# Computational notebook: a nanobody against a PRC-barrel domain

The target was a PRC-barrel domain-containing protein from a Solirubrobacterales bacterium. The site posed a mixed chemical problem. Its greasy surface, built from small aliphatic residues, a proline and a tryptophan, called for nonpolar side chains. Around it lay arginines, glutamates and polar groups, and exposed backbone offered hydrogen bonds to a binder placed well enough to use them. A binder had to cover the greasy part without burying charge that had no partner.

Every structure and every verdict below came from computation; nothing was tested at the bench.

Target sequence: MPFVERIEAWRGQDVLDAGGEKIGRLEEVYYDPSTQQPVLLSVKSGILGRQLALVPAERATVSRNYVRVPYTGEQVGHSQGFRAEDELTGEQVAAVGAVFGLGWPVNGPLHSASLIERQLIEAEEARRRAEELELEAGRRHEQAHDARRRAAAASEEAQAAERERDQAQAEAEEARRRAEAANEQPSQD

Starting nanobody sequence: EVQLLESGGGLVQAGDSLRLSCAASGRTFSIEITGWFRQAPGKEREFVAAITWIGLMTYYADSVKGRFTISRDNAKNTVYLQMNSLKPEDTAIYYCAAGTETSFFPDLSPSEFDYWGQGTQVTVSS

This is the structural model for those sequences.
Amino acid sequence: MPFVERIEAWRGQDVLDAGGEKIGRLEEVYYDPSTQQPVLLSVKSGILGRQLALVPAERATVSRNYVRVPYTGEQVGHSQGFRAEDELTGEQVAAVGAVFGLGWPVNGPLHSASLIERQLIEAEEARRRAEELELEAGRRHEQAHDARRRAAAASEEAQAAERERDQAQAEAEEARRRAEAANEQPSQD
Amino acid sequence: EVQLLESGGGLVQAGDSLRLSCAASGRTFSIEITGWFRQAPGKEREFVAAITWIGLMTYYADSVKGRFTISRDNAKNTVYLQMNSLKPEDTAIYYCAAGTETSFFPDLSPSEFDYWGQGTQVTVSS
């Protein structure tokens, strides 16, 4: 499965037109969430600041130093006017396809690499936190188990002491009765 | 300019695992995609797997999906092919190949790769 592991490694690379001339810098890659395939690239122009052009990814040549598209700067200019977004709607995607004369099977939204990466990081952090909570629950379970064992042992000790007390009391009571019986039948002695 | 040296081949039994290595030397900074191809006796060289340097995109032939994994170690300029659950039909000479350009949807034919290794034999007995 193709996957852009880190958008930051790609962002800022020169985007070159069909003739090899720079038309801007790569800002974002947009993926079809159902196929996980790249569909569109966004290109930031240095002329007017924050507006982005969207160009198809399908025929782009990719390297560590640049991305080259088989389109002219004029063609790319017709797809300007987009803003940085986590999602592109199906209507936006269709509009870009029309600019480049493409029919695309994608009807739903596209997701930016930035959004996908954030979702993966969030999922990993949630997984780690759940694991930490499970470990803490395990420690508390062991503490409760140990406490129950100590309580049971203490209860057994108390019961044994109570039995010893009861036996001693019974023995003392019997001795007292014998002394009283001897006193009621005085010998003469 | 770029030399590729495969290693790790050998004779194994069906169901075994084997890890192939492809060490690159020379102008390795020019490599954008590295792949593995294989050629069985009497057959044409066929694509097995590939990995790009930027984006860490991986590609697999249908016949090996789920069994083989391609990976890389940038510090060693080395690409690996982990082959699990090997079958007799995986028997072939495995070649490492490197290309100096790529795309999101590369043409994974042998003509799209500029440099080739000498090959390493993998034999899987039943």

Residues are numbered sequentially along each chain, so the nanobody numbers do not follow a standard antibody scheme.

In the starting model, CDR3 did most of the greasy work. Binder F104 packed against target W10, P38, L41, A57, A60 and V62, while binder F105 covered Q37, P38 and E58. Binder E101 paired its negative charge with target R68. CDR2 lay over P2, E5, W10, S63 and R64, and CDR1 met S63 and R64. This was the first template.

## 1. G55N

The change put asparagine in place of glycine at position 55 in CDR2. Predicted binding was reduced, and the template stayed as it was.

In the template, the backbone of G55 hydrogen-bonded with the backbone of target E5. The asparagine version gave no placement reliable enough to show what became of that bond. Glycine has no side chain, so a likely reason is that asparagine's added bulk was hard to fit so close to the target.

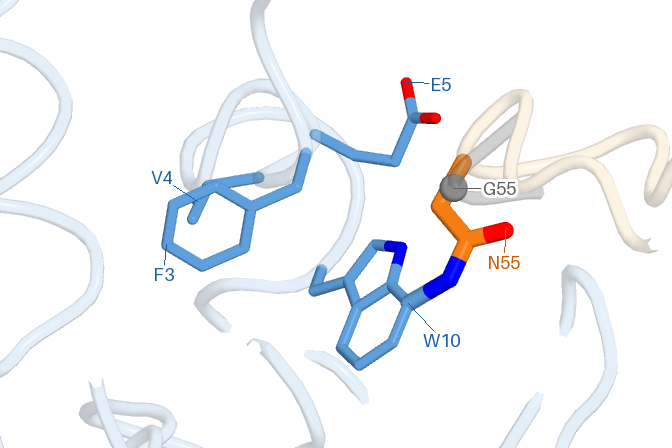
Close-up of G55N with target residues F3, V4, E5 and W10; the old side chain is gray, the new one orange and the target's residues blue. The close-ups each come from a single predicted structure, whose polar contacts are dashed; the text follows the consensus of the predictions, so the two can differ.

## 2. T102I

In CDR3, threonine 102 became isoleucine. Predicted binding was greatly improved, and T102I was carried forward into the template.

T102 had packed on target V62 and shared a backbone-to-backbone hydrogen bond with it. I102 kept that bond and packed on V4. Isoleucine is the greasier side chain, which probably suited this valine-lined spot. The whole pose also shifted: the binder's F29 backbone and E32 side chain gained hydrogen bonds to R64 and S63 respectively, while F104 lost its packing on W10 and P38. The improvement therefore cannot be pinned on the V4 contact alone.

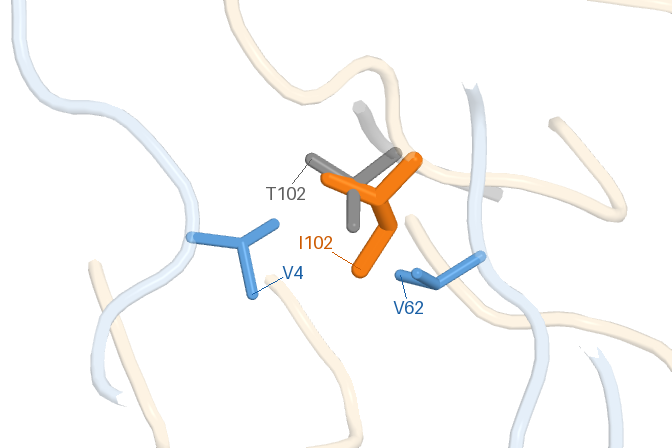
Close-up of T102I with target residues V4 and V62.

## 3. F105P

This design replaced phenylalanine 105, in CDR3, with proline. It is expected to be a weaker binder than the template, which was kept.

F105 had packed on target P38 and E58; P105 only grazed Q37. The pose moved as well. Binder M57 picked up V4 and F104 picked up E5, but F104 let go of L41 and A57, and E101 no longer packed on R68. Proline is smaller and not aromatic, so it probably could not replace the surface that phenylalanine had covered.

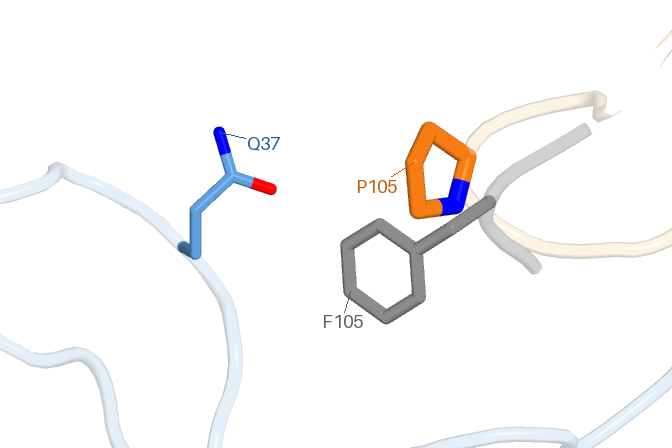
Close-up of F105P, with the old binder laid onto the new pose, and target residue Q37.

## 4. S103T

Serine 103, between I102 and F104 in CDR3, became threonine. Predicted binding was greatly reduced, so the template did not change.

S103 had made only light contact with target V4, A60 and T61. The threonine design produced no dependable pose, so its contacts could not be compared. Threonine is serine with one extra methyl group, and the plainest inference is that this spot had little room for it.

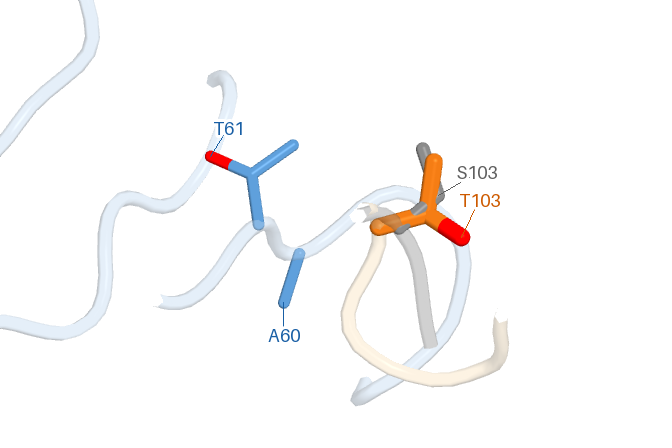
Close-up of S103T with target residues A60 and T61.

## 5. E101K

Here glutamate 101 in CDR3 became lysine, reversing its charge. The result was a large drop in predicted binding, and the template stood.

E101 had formed a salt bridge with target R68, hydrogen-bonded to T61 and Y66, and packed on all three. No trustworthy arrangement emerged for K101. A positive side chain facing an arginine should be repelled rather than held, which probably accounts for much of the loss.

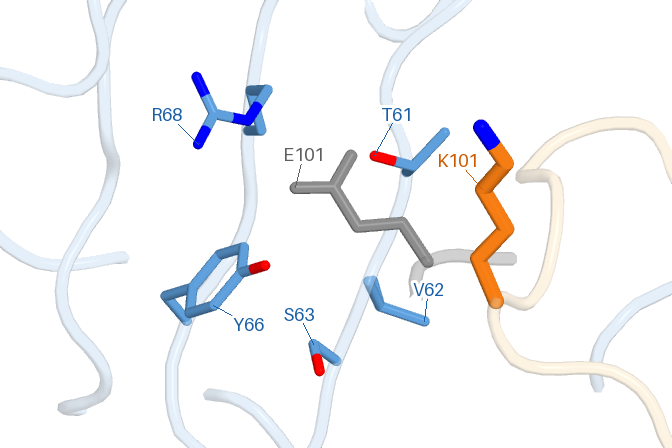
Close-up of E101K with target residues T61, V62, S63, Y66 and R68.

## 6. E101Q

The same glutamate was changed to glutamine, which is close to it in size and still polar but carries no charge. This design, too, is expected to be a much weaker binder, and the template was retained.

The contacts at stake were again the salt bridge to R68, the hydrogen bonds to T61 and Y66, and the packing around them. The model again settled on no convincing pose. Since glutamine nearly matches glutamate in size, the missing negative charge is the likeliest cause.

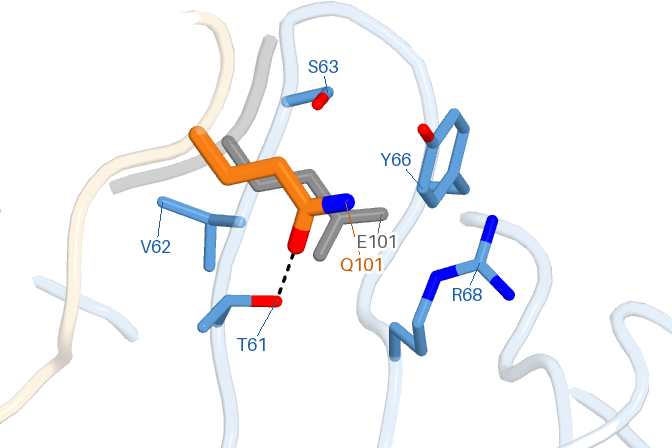
Close-up of E101Q with target residues T61, V62, S63, Y66 and R68.

## 7. I102K

Isoleucine 102, introduced by T102I, was replaced with lysine. Predicted binding was greatly reduced, and I102 stayed in the template.

I102 had packed on target V4 while its backbone bonded with that of V62. With lysine, the predicted complex was too uncertain to read contact by contact. A long, charged side chain is a poor match for a valine-lined spot, which fits the result.

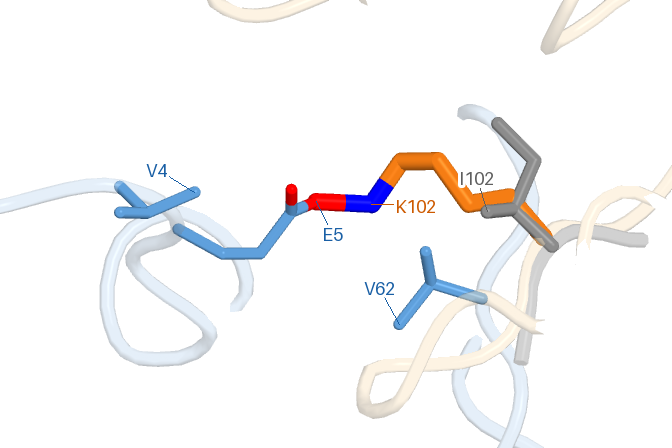
Close-up of I102K with target residues V4, E5 and V62.

## 8. E32A

In CDR1, glutamate 32 was cut back to alanine. Predicted binding was improved, and E32A joined T102I in the template.

On paper this gave up a lot: E32 had formed a salt bridge with target R64, hydrogen-bonded to S63 and to the backbone of R64, and packed on both residues. A32 merely brushed V62 and S63. Elsewhere, the backbones of binder T28 and T100 gained hydrogen bonds to R64 and S63, and M57 packed on V4. Perhaps a small, nonpolar side chain sat more easily here than a large polar one, though the contacts alone do not prove it.

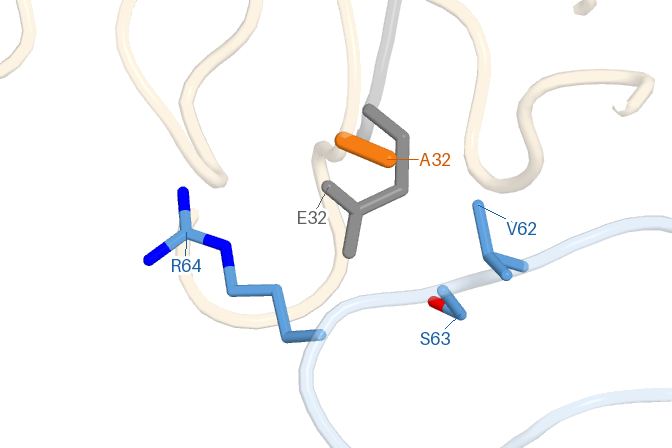
Close-up of E32A with target residues V62, S63 and R64.

## 9. I31W

Isoleucine 31, next door in CDR1, became tryptophan. Predicted binding was reduced, and the template held.

The I31 backbone had hydrogen-bonded to target R64. W31 lost that bond and made only slight contact with the arginine, and the nearby F29 backbone lost its own bond to R64. Tryptophan's much greater bulk may have disturbed this stretch of CDR1.

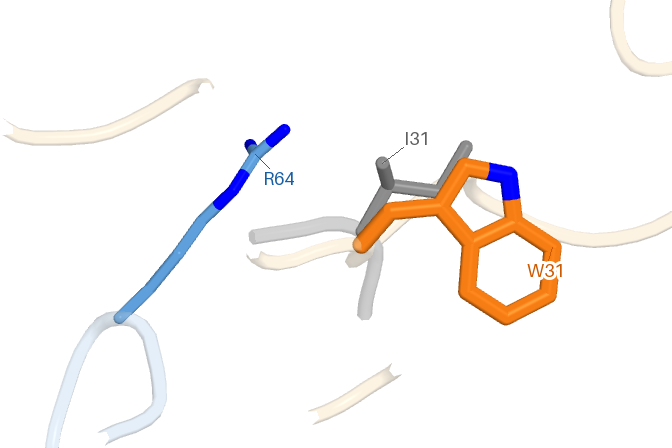
Close-up of I31W with target residue R64.

## 10. S103T, on the A32 template

Threonine was tried again at position 103, now alongside A32. Predicted binding was greatly reduced, and serine remained.

This time the pose could be read. S103 had lightly touched target V4, A60 and T61; T103 still touched A60 and T61 but not V4. Its neighbor F104 lost packing on T61 and V67. The added methyl group may have crowded the loop enough to loosen that phenylalanine.

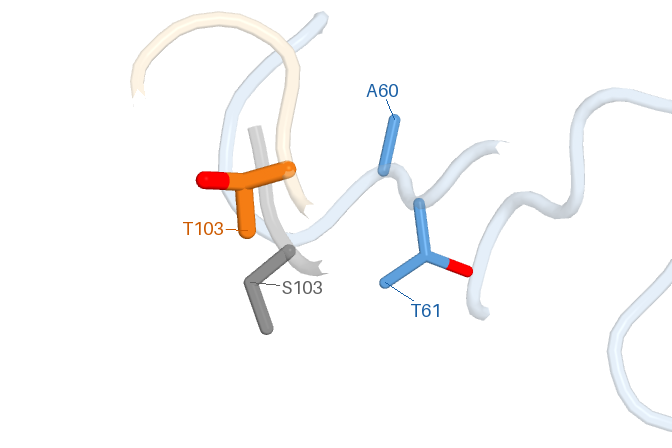
Close-up of S103T with target residues A60 and T61.

## 11. A32Q

Alanine 32 was changed to glutamine, restoring length and polarity without charge. The design is expected to be a much weaker binder, so A32 was kept.

Locally, contact grew: A32 had only skimmed target V62 and S63, whereas Q32 packed on S63 and R64. Yet the T28 backbone lost its hydrogen bond to R64, and I54 no longer packed on that arginine. The larger polar side chain probably displaced better contacts than it made.

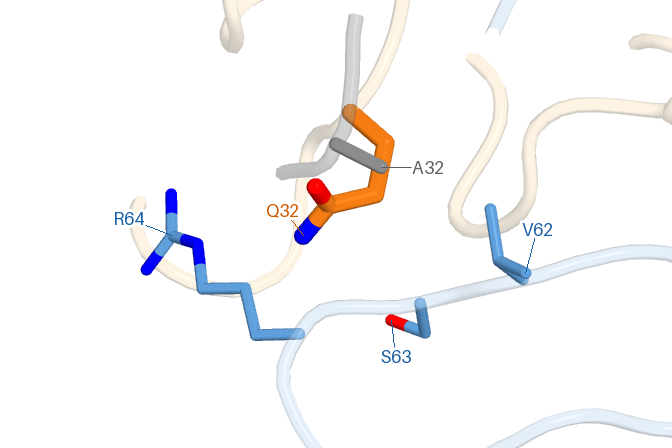
Close-up of A32Q with target residues V62, S63 and R64.

## 12. F104W

Phenylalanine 104, at the heart of CDR3's greasy contact, became tryptophan. Predicted binding was greatly reduced, and the template was unchanged.

F104 had packed on target I7, L41, A57, A60, T61, V62 and V67, with backbone-to-backbone hydrogen bonds to V4 and A60. W104 packed only on V4, I7, A60 and V62. Its backbone bonded with F3 instead, and its side chain hydrogen-bonded to the backbone of A57. Binder T52 and I102 gained packing on F3, but M57 lost V4, and F105 lost F3 and E58. Tryptophan was probably too large for the space phenylalanine had filled.

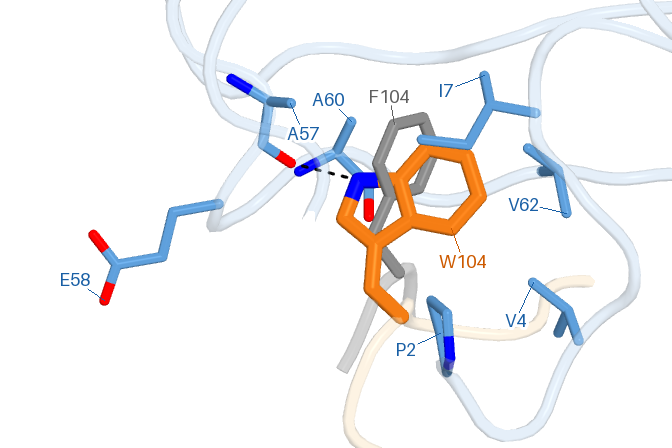
Close-up of F104W with target residues P2, V4, I7, A57, E58, A60 and V62.

## 13. F29L

In CDR1, phenylalanine 29 became leucine. Predicted binding was essentially unchanged, and the template was left alone.

The F29 backbone had hydrogen-bonded to target R64; with L29 only a faint contact remained. The loss of that bond would suggest a weaker design, so the contacts do not explain the even result. Both side chains are nonpolar, which may be what counted.

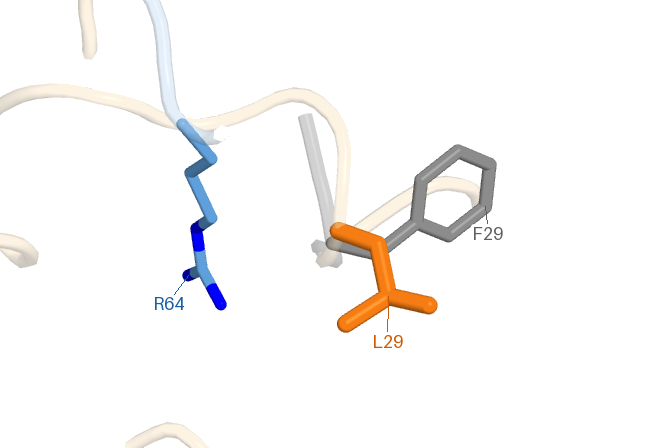
Close-up of F29L with target residue R64.

## 14. F104M

Position 104 was tried with methionine. Predicted binding came out about level with the template, which stayed in place.

M104 kept both backbone bonds, to target V4 and A60, and still packed on I7, L41, A57 and A60. It gained P38 and lost T61, V62 and V67. Methionine is greasy and flexible without tryptophan's bulk, which probably let it fill much of the same space.

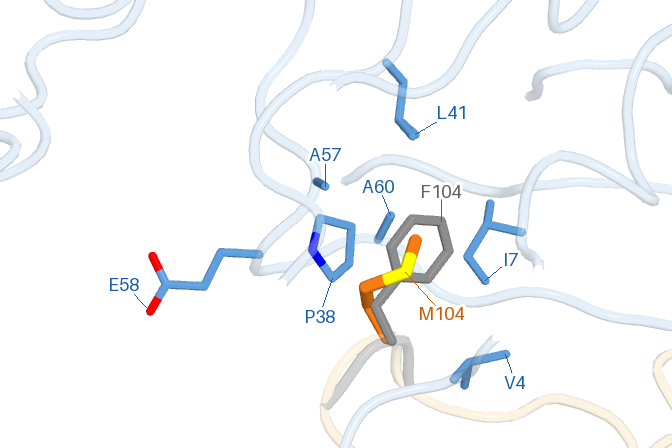
Close-up of F104M with target residues V4, I7, P38, L41, A57, E58 and A60.

## 15. F105D

Phenylalanine 105 was replaced with aspartate. Predicted binding was greatly reduced, and the template stood.

F105 had packed on target F3, Q37, P38 and E58. D105 made only passing contact with M1 and P2, while F104 lost its packing on T61 and V67. A small, charged side chain could not supply the greasy aromatic surface that had been there, the likely reason for the loss.

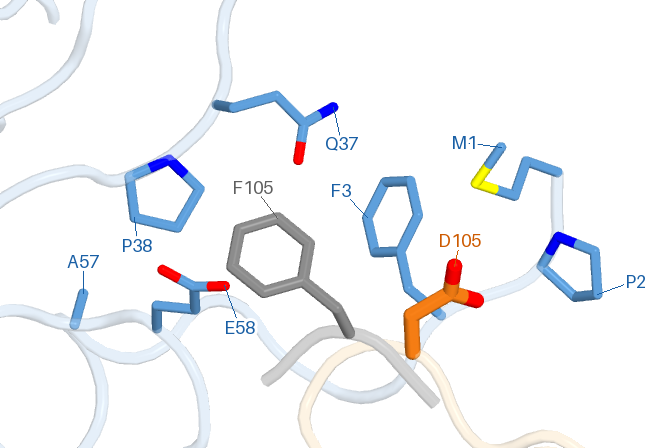
Close-up of F105D with target residues M1, P2, F3, Q37, P38, A57 and E58.

## The overall best design

The best design carried two changes from the start, T102I and E32A. It is expected to be a much stronger binder than the starting nanobody, although its modelled interface earned only moderate confidence.

Final nanobody sequence: EVQLLESGGGLVQAGDSLRLSCAASGRTFSIAITGWFRQAPGKEREFVAAITWIGLMTYYADSVKGRFTISRDNAKNTVYLQMNSLKPEDTAIYYCAAGTEISFFPDLSPSEFDYWGQGTQVTVSS

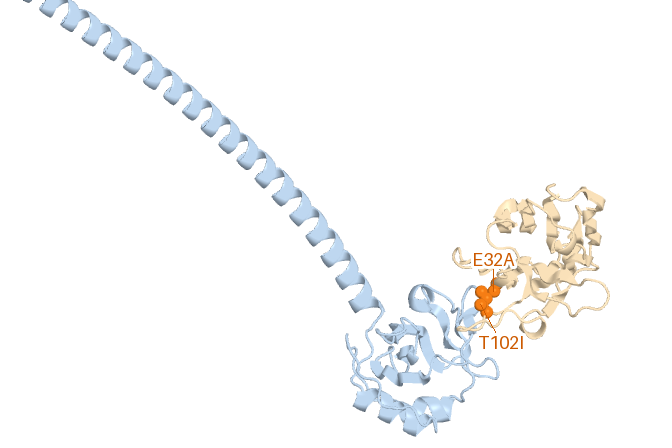
The whole final complex, with the target in pale blue, the binder in pale orange, and the side chains that differ from the start as orange spheres.

## What this target wants from a binder

The predictions favor a CDR3 that carries most of the interface. Position 104 wants a greasy side chain of moderate size: phenylalanine and methionine were about level over I7, L41, A57 and A60, while tryptophan did far worse. Position 105 favors phenylalanine against F3, Q37, P38 and E58; both proline and aspartate lost that cover. At 102, beside V4 and V62, isoleucine was preferred to threonine and to lysine.

Position 101 wants a negative charge facing R68, since neither lysine nor the similarly sized glutamine would do. At 103, serine is favored, and even one added methyl group was costly on two templates.

Around S63 and R64, the predictions favor restraint. Alanine at 32 outdid both glutamate and glutamine, a reminder that a visible salt bridge or extra packing does not guarantee a better design. Tryptophan at 31 is best avoided, whereas 29 tolerated leucine. In CDR2, glycine at 55 was preferred to asparagine beside E5, though with a single substitution tried, that lesson is tentative.